# A nanobody against a DUF2524 protein from Sporosarcina

The target is a DUF2524 domain-containing protein from Sporosarcina, possibly a single domain of it. The binder is a 115-residue nanobody. All structures and binding outcomes here come from a structure prediction model rather than from measurement.

Target sequence: MNTNAEGEIELLKEQLEKVKQQDRILEEIENRLHKMKDIATYATDHRLSAQERNQLNKQMQEHQAAIKSVENYLTK

Starting nanobody: EVQLVESGGGLVQTGDSLRLSCAASGSVGLILVMAWFRQAPGKQRELVARVDDDDDTKYADFAKVRFTISRDTAKQTVYLQMSSLRPEDTAVYYCAVVDLSGFYWGQGTQVTVSS

Computed backbone of the complex, before any changes:
Amino acid sequence: MNTNAEGEIELLKEQLEKVKQQDRILEEIENRLHKMKDIATYATDHRLSAQERNQLNKQMQEHQAAIKSVENYLTK
Amino acid sequence: EVQLVESGGGLVQTGDSLRLSCAASGSVGLILVMAWFRQAPGKQRELVARVDDDDDTKYADFAKVRFTISRDTAKQTVYLQMSSLRPEDTAVYYCAVVDLSGFYWGQGTQVTVSS
């Protein structure tokens, strides 16, 4: 049988793991947004063909999709 | 999607000032960059200035002294204050916005500077 203190420690460990998972998800989102901002500033700062702009737009959409795929695991 | 509404263009004389505005509306996500481009007759569209979501700016060489880009985040609006206008500034000025979904252009507003 767990003691009251051992049960509380186990609950805190579970809560810590949930926090660590949330932090990893937020880091992934931040990294993707940073890459998207780099793409956006590159696209305005350089003369691009329509094909090049379409390629960067596709990369933006890929990052956005990756963000959406992990957002569902964030607690509210 | 995103719609861009430009205003403030017109016919002015050398030395005048103009303020261009561009408001973004519709299903606008996080705006990463707002920018002004211009296209003079017979020339390619060129960057005038852009501002990112940290208020970091970049100007074309011809714009660094005479033009100021700014934005109003609450109104999702970007401005271009143009001072000491010259005939060489005559062009169609285009607003551009990059948000999480992609790149958007306005229809353009004509600026004509007479001598």

Residues are numbered sequentially along each chain, without an antibody numbering scheme.

The starting design sits on a mostly helical surface. In CDR1, Leu32 rests on the target's Met36, Ala40 and Met60, and Val33 on its Ala40, Thr41 and Thr44. In CDR2, Asp52, Asp53 and Asp54 form salt bridges with target Lys37, while Arg50 and Lys58 meet target Asp45. From CDR3, Val98 reaches the target's Ala40, Leu100 its Met36, and Phe103 its Ala43 and Arg53. Framework residues Phe37 and Gln44 contact target Thr44 and Arg47, respectively.

Each mutant carries one substitution in the nanobody and is compared with the baseline, the best design up to that point.

## 1. Gly102→Ala

Gly102→Ala in CDR3 leaves computed binding essentially unchanged. The glycine only grazes target Asn57, and alanine makes no lasting contact. The added methyl group seems to be tolerated without finding a partner, and the starting design remains the baseline.

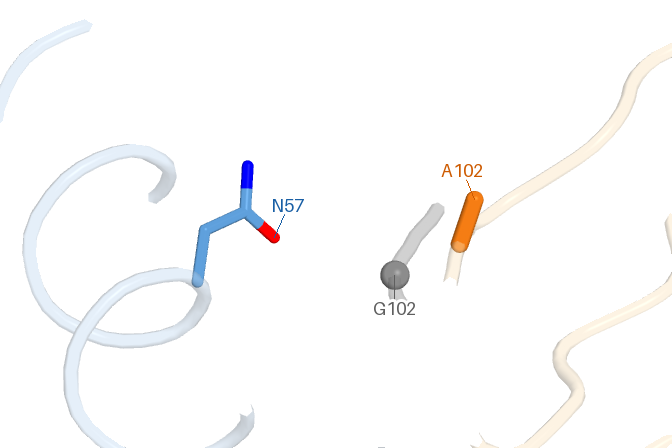
Gly102→Ala near target Asn57, with the old side chain in gray, the new one in orange and target residues in blue. Here and below, any dashes link polar atoms that lie close in one sampled model; a bond that most other predictions lack is treated as absent in the text.

## 2. Arg50→Ser

The CDR2 mutant Arg50→Ser ranks worse. Arginine lies against target Thr41 and Thr44 and forms a salt bridge with Asp45, whereas the serine mutant cannot be placed with confidence. A short, neutral side chain probably supplies neither the reach nor the charge this site favors. Arg50 stays.

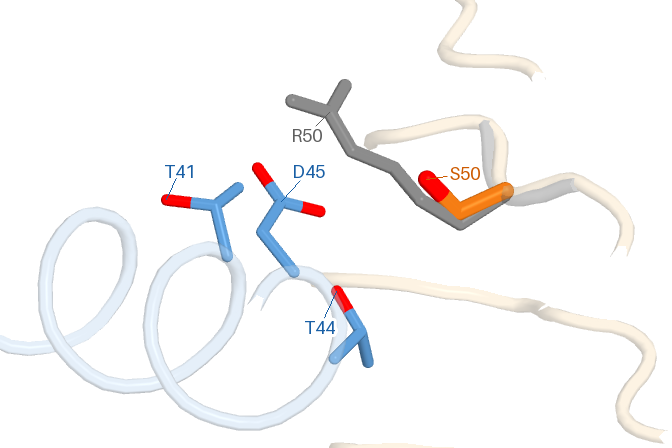
Arg50→Ser, laid onto the earlier design's pose, with target Thr41, Thr44 and Asp45.

## 3. Leu100→Val

With Leu100→Val in CDR3, the design ranks about the same. Leucine leans on target Met36, and valine keeps that contact while also meeting Gln64. The smaller hydrophobic residue appears to be an even trade in this setting, and it is not adopted.

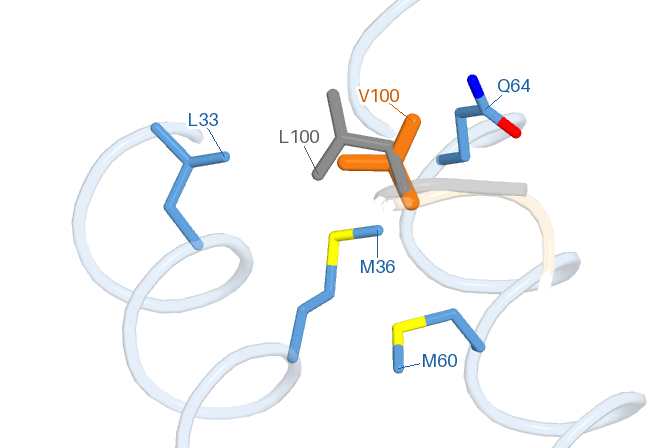
Leu100→Val among target Leu33, Met36, Met60 and Gln64.

## 4. Asp55→Gly

Asp55→Gly in CDR2 is expected to give a much stronger binder. Neither residue touches the target consistently, so direct contacts do not explain the gain. Glycine may let the loop turn more easily, or it may relieve charge crowding in a run of aspartates. This mutant becomes the baseline.

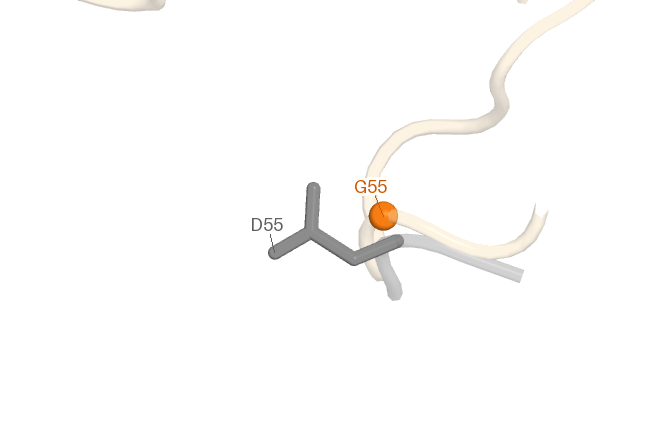
Asp55→Gly, with no target residue close enough to be drawn.

## 5. Ser101→Gly

Computed binding goes down with Ser101→Gly in CDR3. In the baseline, Ser101 makes a backbone hydrogen bond with target Gln61, but glycine merely brushes Gln61 and Gln64. Since the lost bond involves the backbone, a plausible cause is that glycine loosens the loop. Serine is retained.

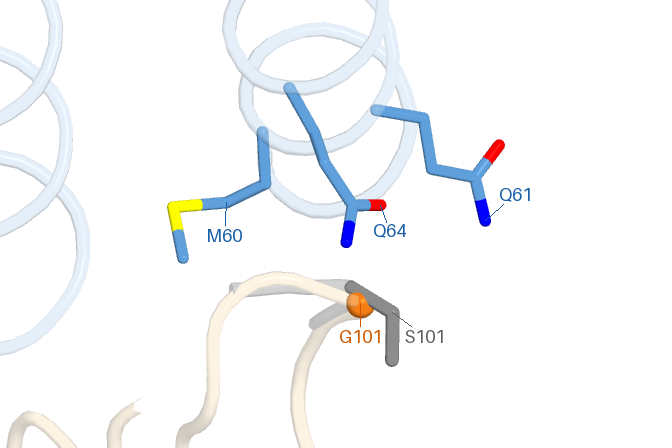
Ser101→Gly beside target Met60, Gln61 and Gln64.

## 6. Leu100→Asn

Leu100→Asn makes no appreciable difference to the ranking. In the current baseline, this CDR3 leucine contacts both Met36 and Gln64 of the target, while the polar asparagine rests on Gln64 alone. Contact with Met36 therefore looks dispensable from this position, though giving it up brings no advantage here. The baseline is unchanged.

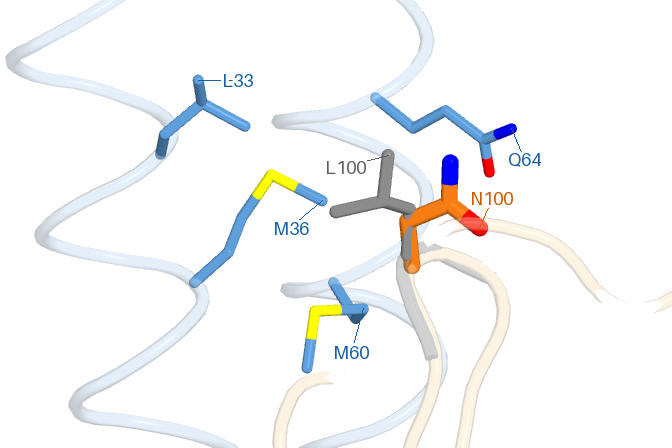
Leu100→Asn with target Leu33, Met36, Met60 and Gln64.

## 7. Asp54→Trp

Asp54→Trp in CDR2 is expected to hurt badly. The aspartate forms a salt bridge with target Lys37, and with tryptophan the prediction settles on no reliable arrangement. Lost charge, added bulk or both could be responsible. Asp54 is kept, and its contrast with position 55 shows that adjacent aspartates can have very different roles.

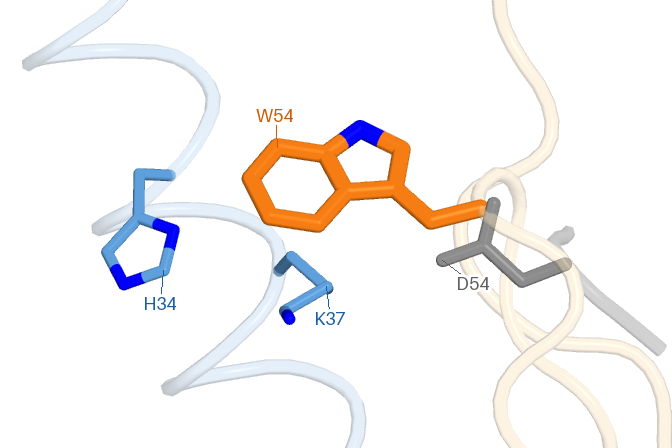
Asp54→Trp near target His34 and Lys37.

## 8. Phe103→Leu

The CDR3 substitution Phe103→Leu ranks far worse. Phenylalanine lies against target Ala43 and Arg53 and makes a backbone hydrogen bond with Asn57. The leucine mutant has no dependable placement, which suggests that hydrophobicity alone is insufficient and that the ring's size or flatness matters. Phe103 remains.

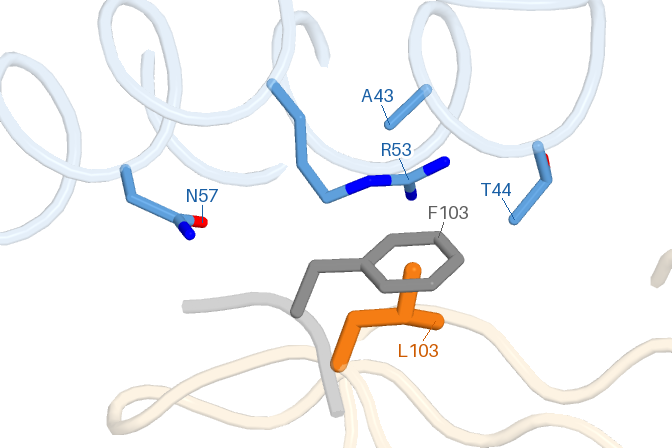
Phe103→Leu with target Ala43, Thr44, Arg53 and Asn57.

## 9. Leu100→Val

Leu100→Val, now made alongside Gly55, lowers computed binding. Valine meets target Met36 and Gln64 just as leucine does, but the backbone hydrogen bond between nanobody Phe103 and target Asn57 disappears. Branching close to the backbone may shift CDR3. Because the same substitution is neutral in the starting design, any such cost depends on context. Leucine stays in the baseline.

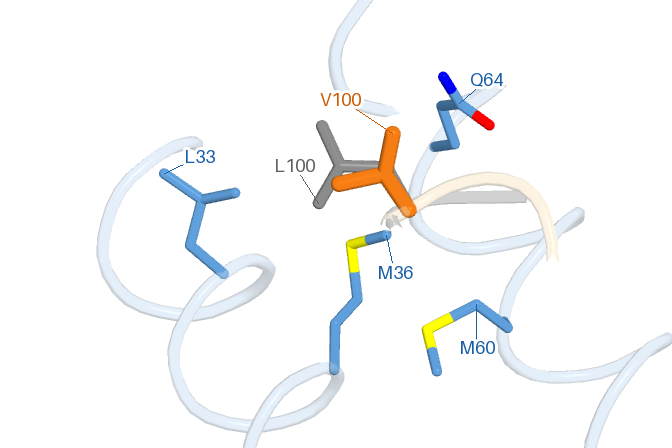
Leu100→Val in the Gly55 background, with target Leu33, Met36, Met60 and Gln64.

## 10. Leu32→Phe

Computed binding goes up with Leu32→Phe in CDR1. Leucine contacts target Met36, Lys37, Ala40 and Met60, and phenylalanine keeps these partners except Met60. With no new partner to account for the gain, a reasonable inference is that the broad ring better covers the nonpolar surface, including the hydrocarbon stem of Lys37. Phe32 joins Gly55 in the baseline.

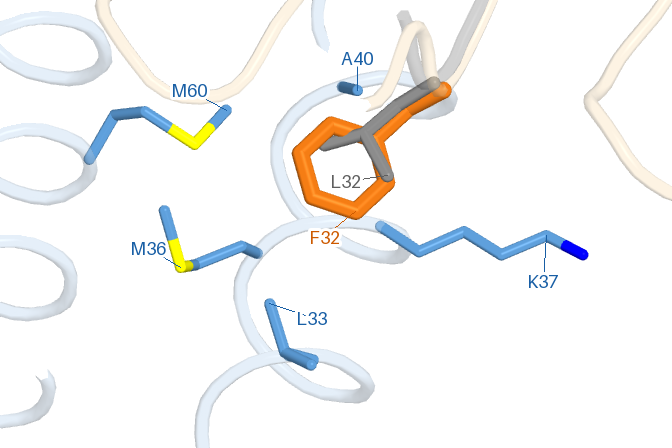
Leu32→Phe against target Leu33, Met36, Lys37, Ala40 and Met60.

## 11. Asp99→Val

Asp99→Val in CDR3 is expected to make a much weaker binder. Both residues have only marginal contact with target Met60. Elsewhere, nanobody Phe32 regains contact with Met60, while Phe103 loses its backbone hydrogen bond with target Asn57. The aspartate may help shape the loop despite contributing little directly, and it is retained.

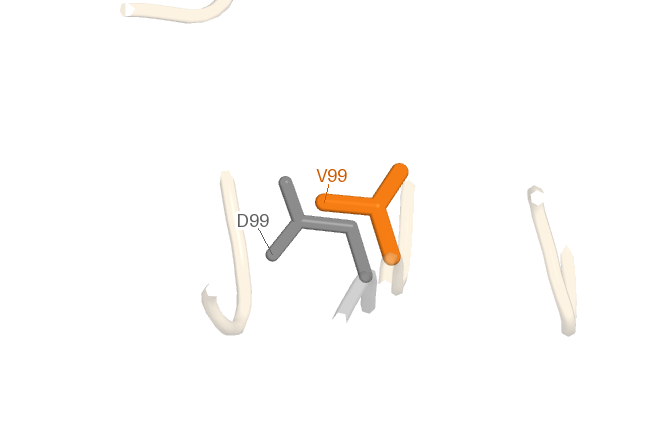
Asp99→Val, with no target residue within drawing range.

## 12. Leu100→Asn

Leu100→Asn, this time with Phe32 present, ranks better. Asparagine gives up leucine's contact with target Met36, but it stays against Gln64 and now forms a hydrogen bond with it. Amide groups are well suited to pair in this way. The bond is absent in the neutral mutant 6, so Phe32 may subtly alter how CDR3 meets the target. Asn100 is carried into the baseline.

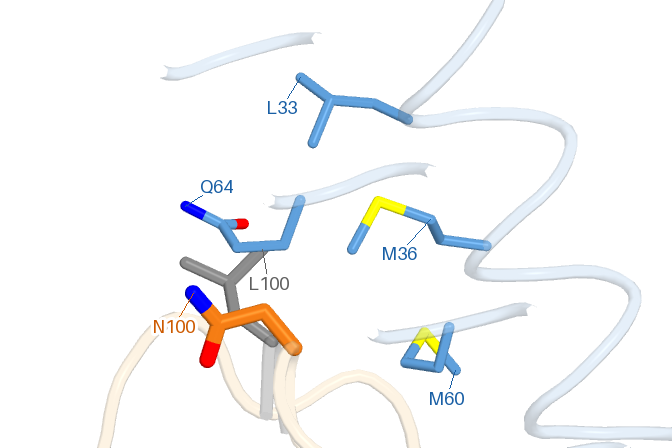
Leu100→Asn in the Phe32 background, with target Leu33, Met36, Met60 and Gln64.

## 13. Ser101→His

Computed binding holds steady with Ser101→His. Histidine preserves the backbone hydrogen bond from this CDR3 position to target Gln61 and adds nothing new. Taken with the glycine mutant, this suggests that holding the backbone in place matters more than the serine hydroxyl. The baseline keeps Ser101.

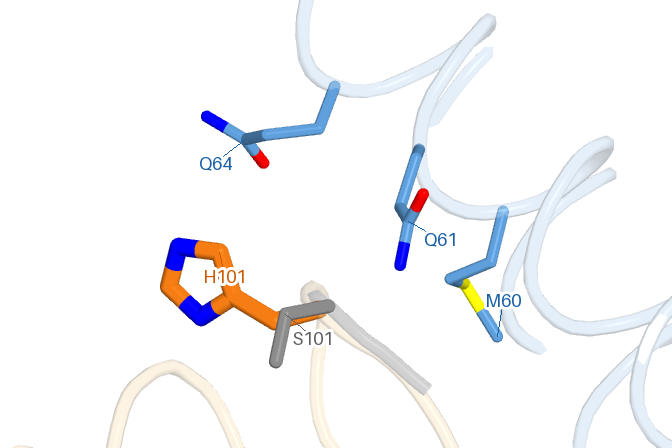
Ser101→His beside target Met60, Gln61 and Gln64.

## 14. Leu30→Ile

The CDR1 mutant Leu30→Ile ranks level with the baseline. Leucine has no stable contact with the target, and isoleucine only skims its Leu33. Swapping these isomers at the rim of the interface seems to matter little, and the substitution is left out.

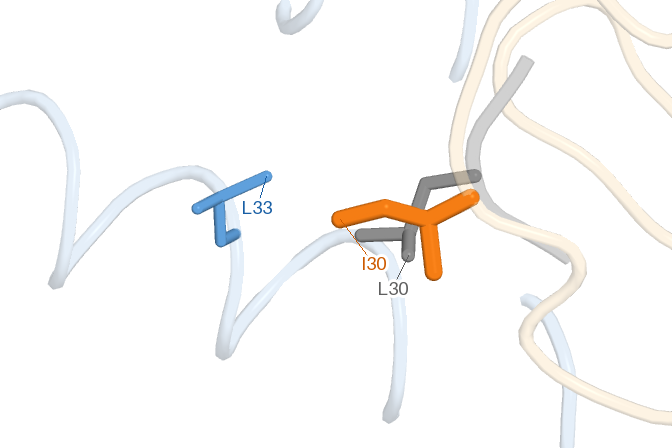
Leu30→Ile near target Leu33.

## 15. Asp52→Tyr

With Asp52→Tyr in CDR2, computed binding drops sharply. Tyrosine still lies against target Lys37 and adds packing and a hydrogen bond with Thr41, but the salt bridge with Lys37 is gone. Nanobody Val33 also loses target Thr41 and Lys58 loses target Asp45, although Gln44 gains packing against target Arg47. The new contacts apparently cannot repay the lost charge and displaced neighbors, so Asp52 stays.

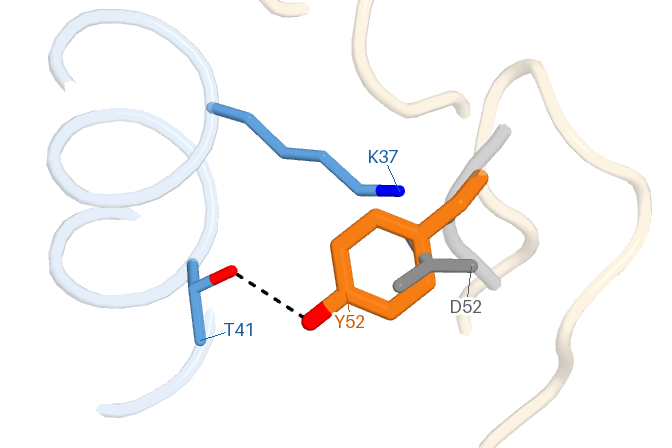
Asp52→Tyr with target Lys37 and Thr41.

## 16. Ala35→Tyr

Ala35→Tyr, at the end of CDR1, ranks much worse. Alanine sits just within reach of target Thr44. In the mutant, the nanobody binds in a different modelled orientation, with tyrosine only glancing off target Arg24 and Glu28. The original arrangement probably has no room for so large a side chain, and alanine is kept.

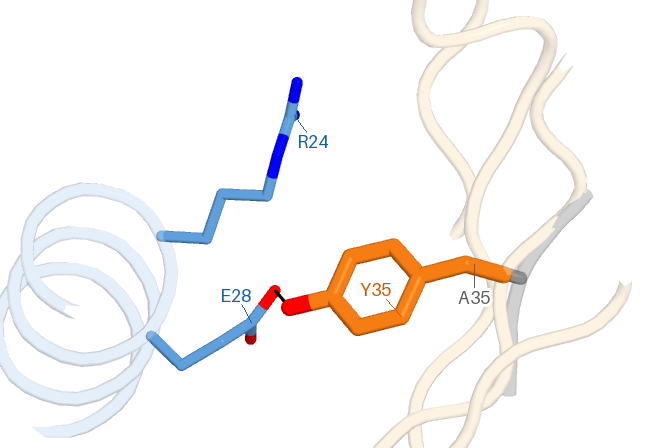
Ala35→Tyr, with the old binder laid onto the new pose, near target Arg24 and Glu28.

## 17. Phe103→Gln

A much weaker binder is expected from Phe103→Gln. Glutamine forms a hydrogen bond with target Arg53 but loses the ring's packing on Ala43 and Arg53, along with the backbone bond to Asn57. Farther along CDR3, Asn100 and Ser101 lose their hydrogen bonds with target Gln64 and Gln61. The ring thus appears to anchor much of the loop, and it stays.

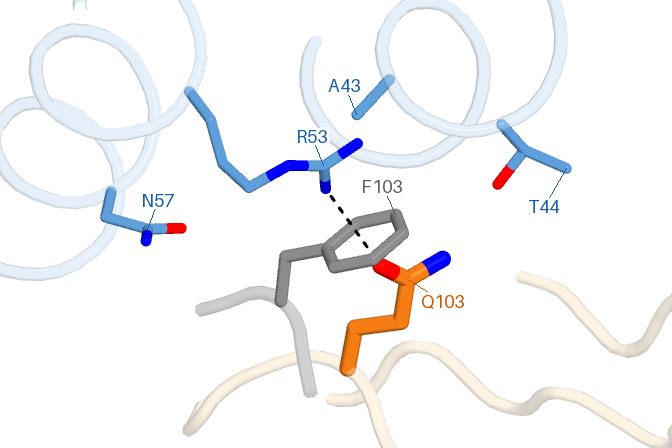
Phe103→Gln with target Ala43, Thr44, Arg53 and Asn57.

## 18. Asn100→Ile

Asn100→Ile is expected to hurt. Isoleucine restores contact with target Met36 and still touches Gln64, but its side chain cannot form a hydrogen bond. Nanobody Ser101 also loses its backbone bond with target Gln61, while Trp105 comes to rest on target Arg53. As with valine in mutant 9, branching near the backbone may unsettle CDR3. Asn100 is retained.

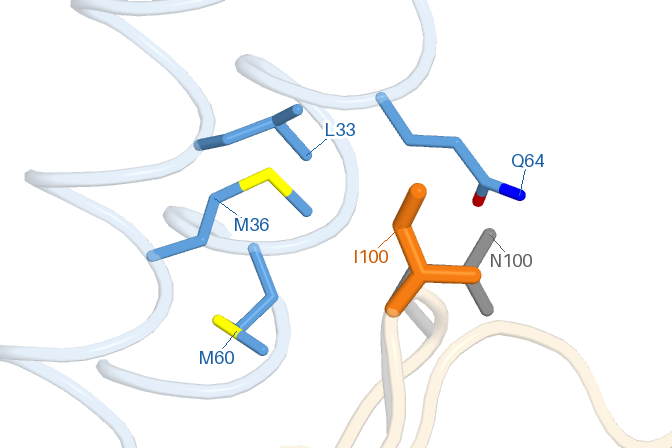
Asn100→Ile among target Leu33, Met36, Met60 and Gln64.

## 19. Phe103→Asp

Phe103→Asp sends computed binding far down. Aspartate forms a salt bridge with target Arg53, yet the ring's packing and the backbone bond to Asn57 vanish, as does the bond between nanobody Ser101 and target Gln61. Complementary charge seems a poor replacement for an aromatic surface here. The baseline stands.

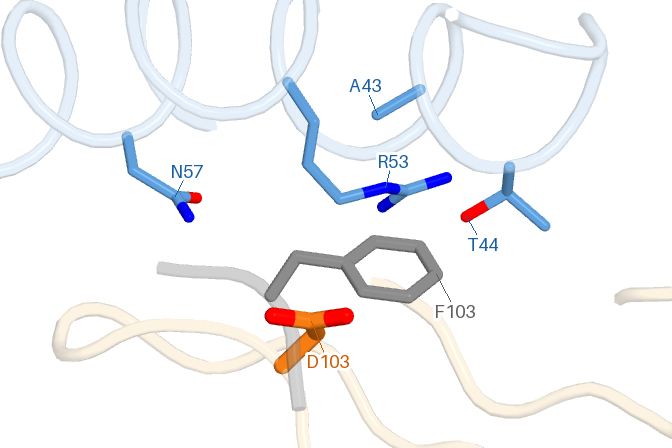
Phe103→Asp with target Ala43, Thr44, Arg53 and Asn57.

## What the target wants from a binder

The best design combines Asp55→Gly, Leu32→Phe and Leu100→Asn. It ranks far better than the start, and its interface is predicted with moderate confidence.

Final nanobody: EVQLVESGGGLVQTGDSLRLSCAASGSVGLIFVMAWFRQAPGKQRELVARVDDDGDTKYADFAKVRFTISRDTAKQTVYLQMSSLRPEDTAVYYCAVVDNSGFYWGQGTQVTVSS

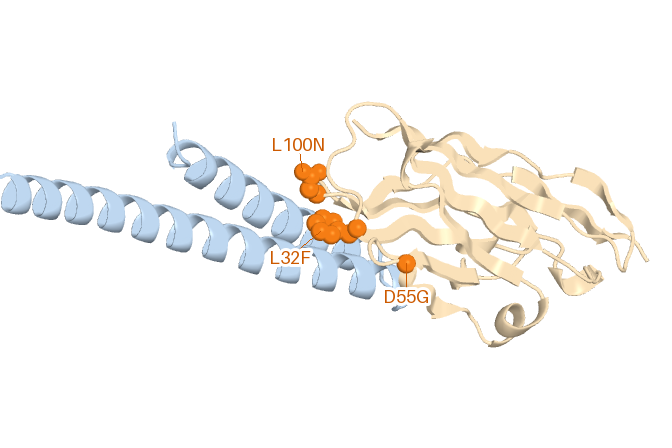
The whole final complex, with the target in pale blue, the binder in pale orange and side chains that differ from the start as orange spheres.

The predictions favor aromatic rings at binder positions 32 and 103. In the final model, Phe32 covers target Met36, Lys37, Ala40 and Met60. Phe103 lies on target Ala43 and Arg53, where leucine, glutamine and aspartate all rank far worse. Between them, binder Val33 and Val98 cover target Ala40, though neither is varied here.

In CDR2, the predictions favor complementary charge: Asp52 and Asp54, accompanied by the untested Asp53, around target Lys37, and Arg50 opposite target Asp45. Position 55 makes no steady contact and does much better as glycine than as aspartate.

In CDR3, they favor a loop that keeps its hydrogen bonds with target Asn57, Gln61 and Gln64. That means retaining Asp99, using serine or histidine at 101, and placing asparagine at 100 once Phe32 is present.

The predictions argue against bulky aromatics at binder positions 35, 52 and 54, serine at 50, valine at 99 and glycine at 101. Valine or isoleucine at 100 is neutral at best. A new hydrogen bond or salt bridge is unlikely to help if it costs the contacts that hold the loops in place.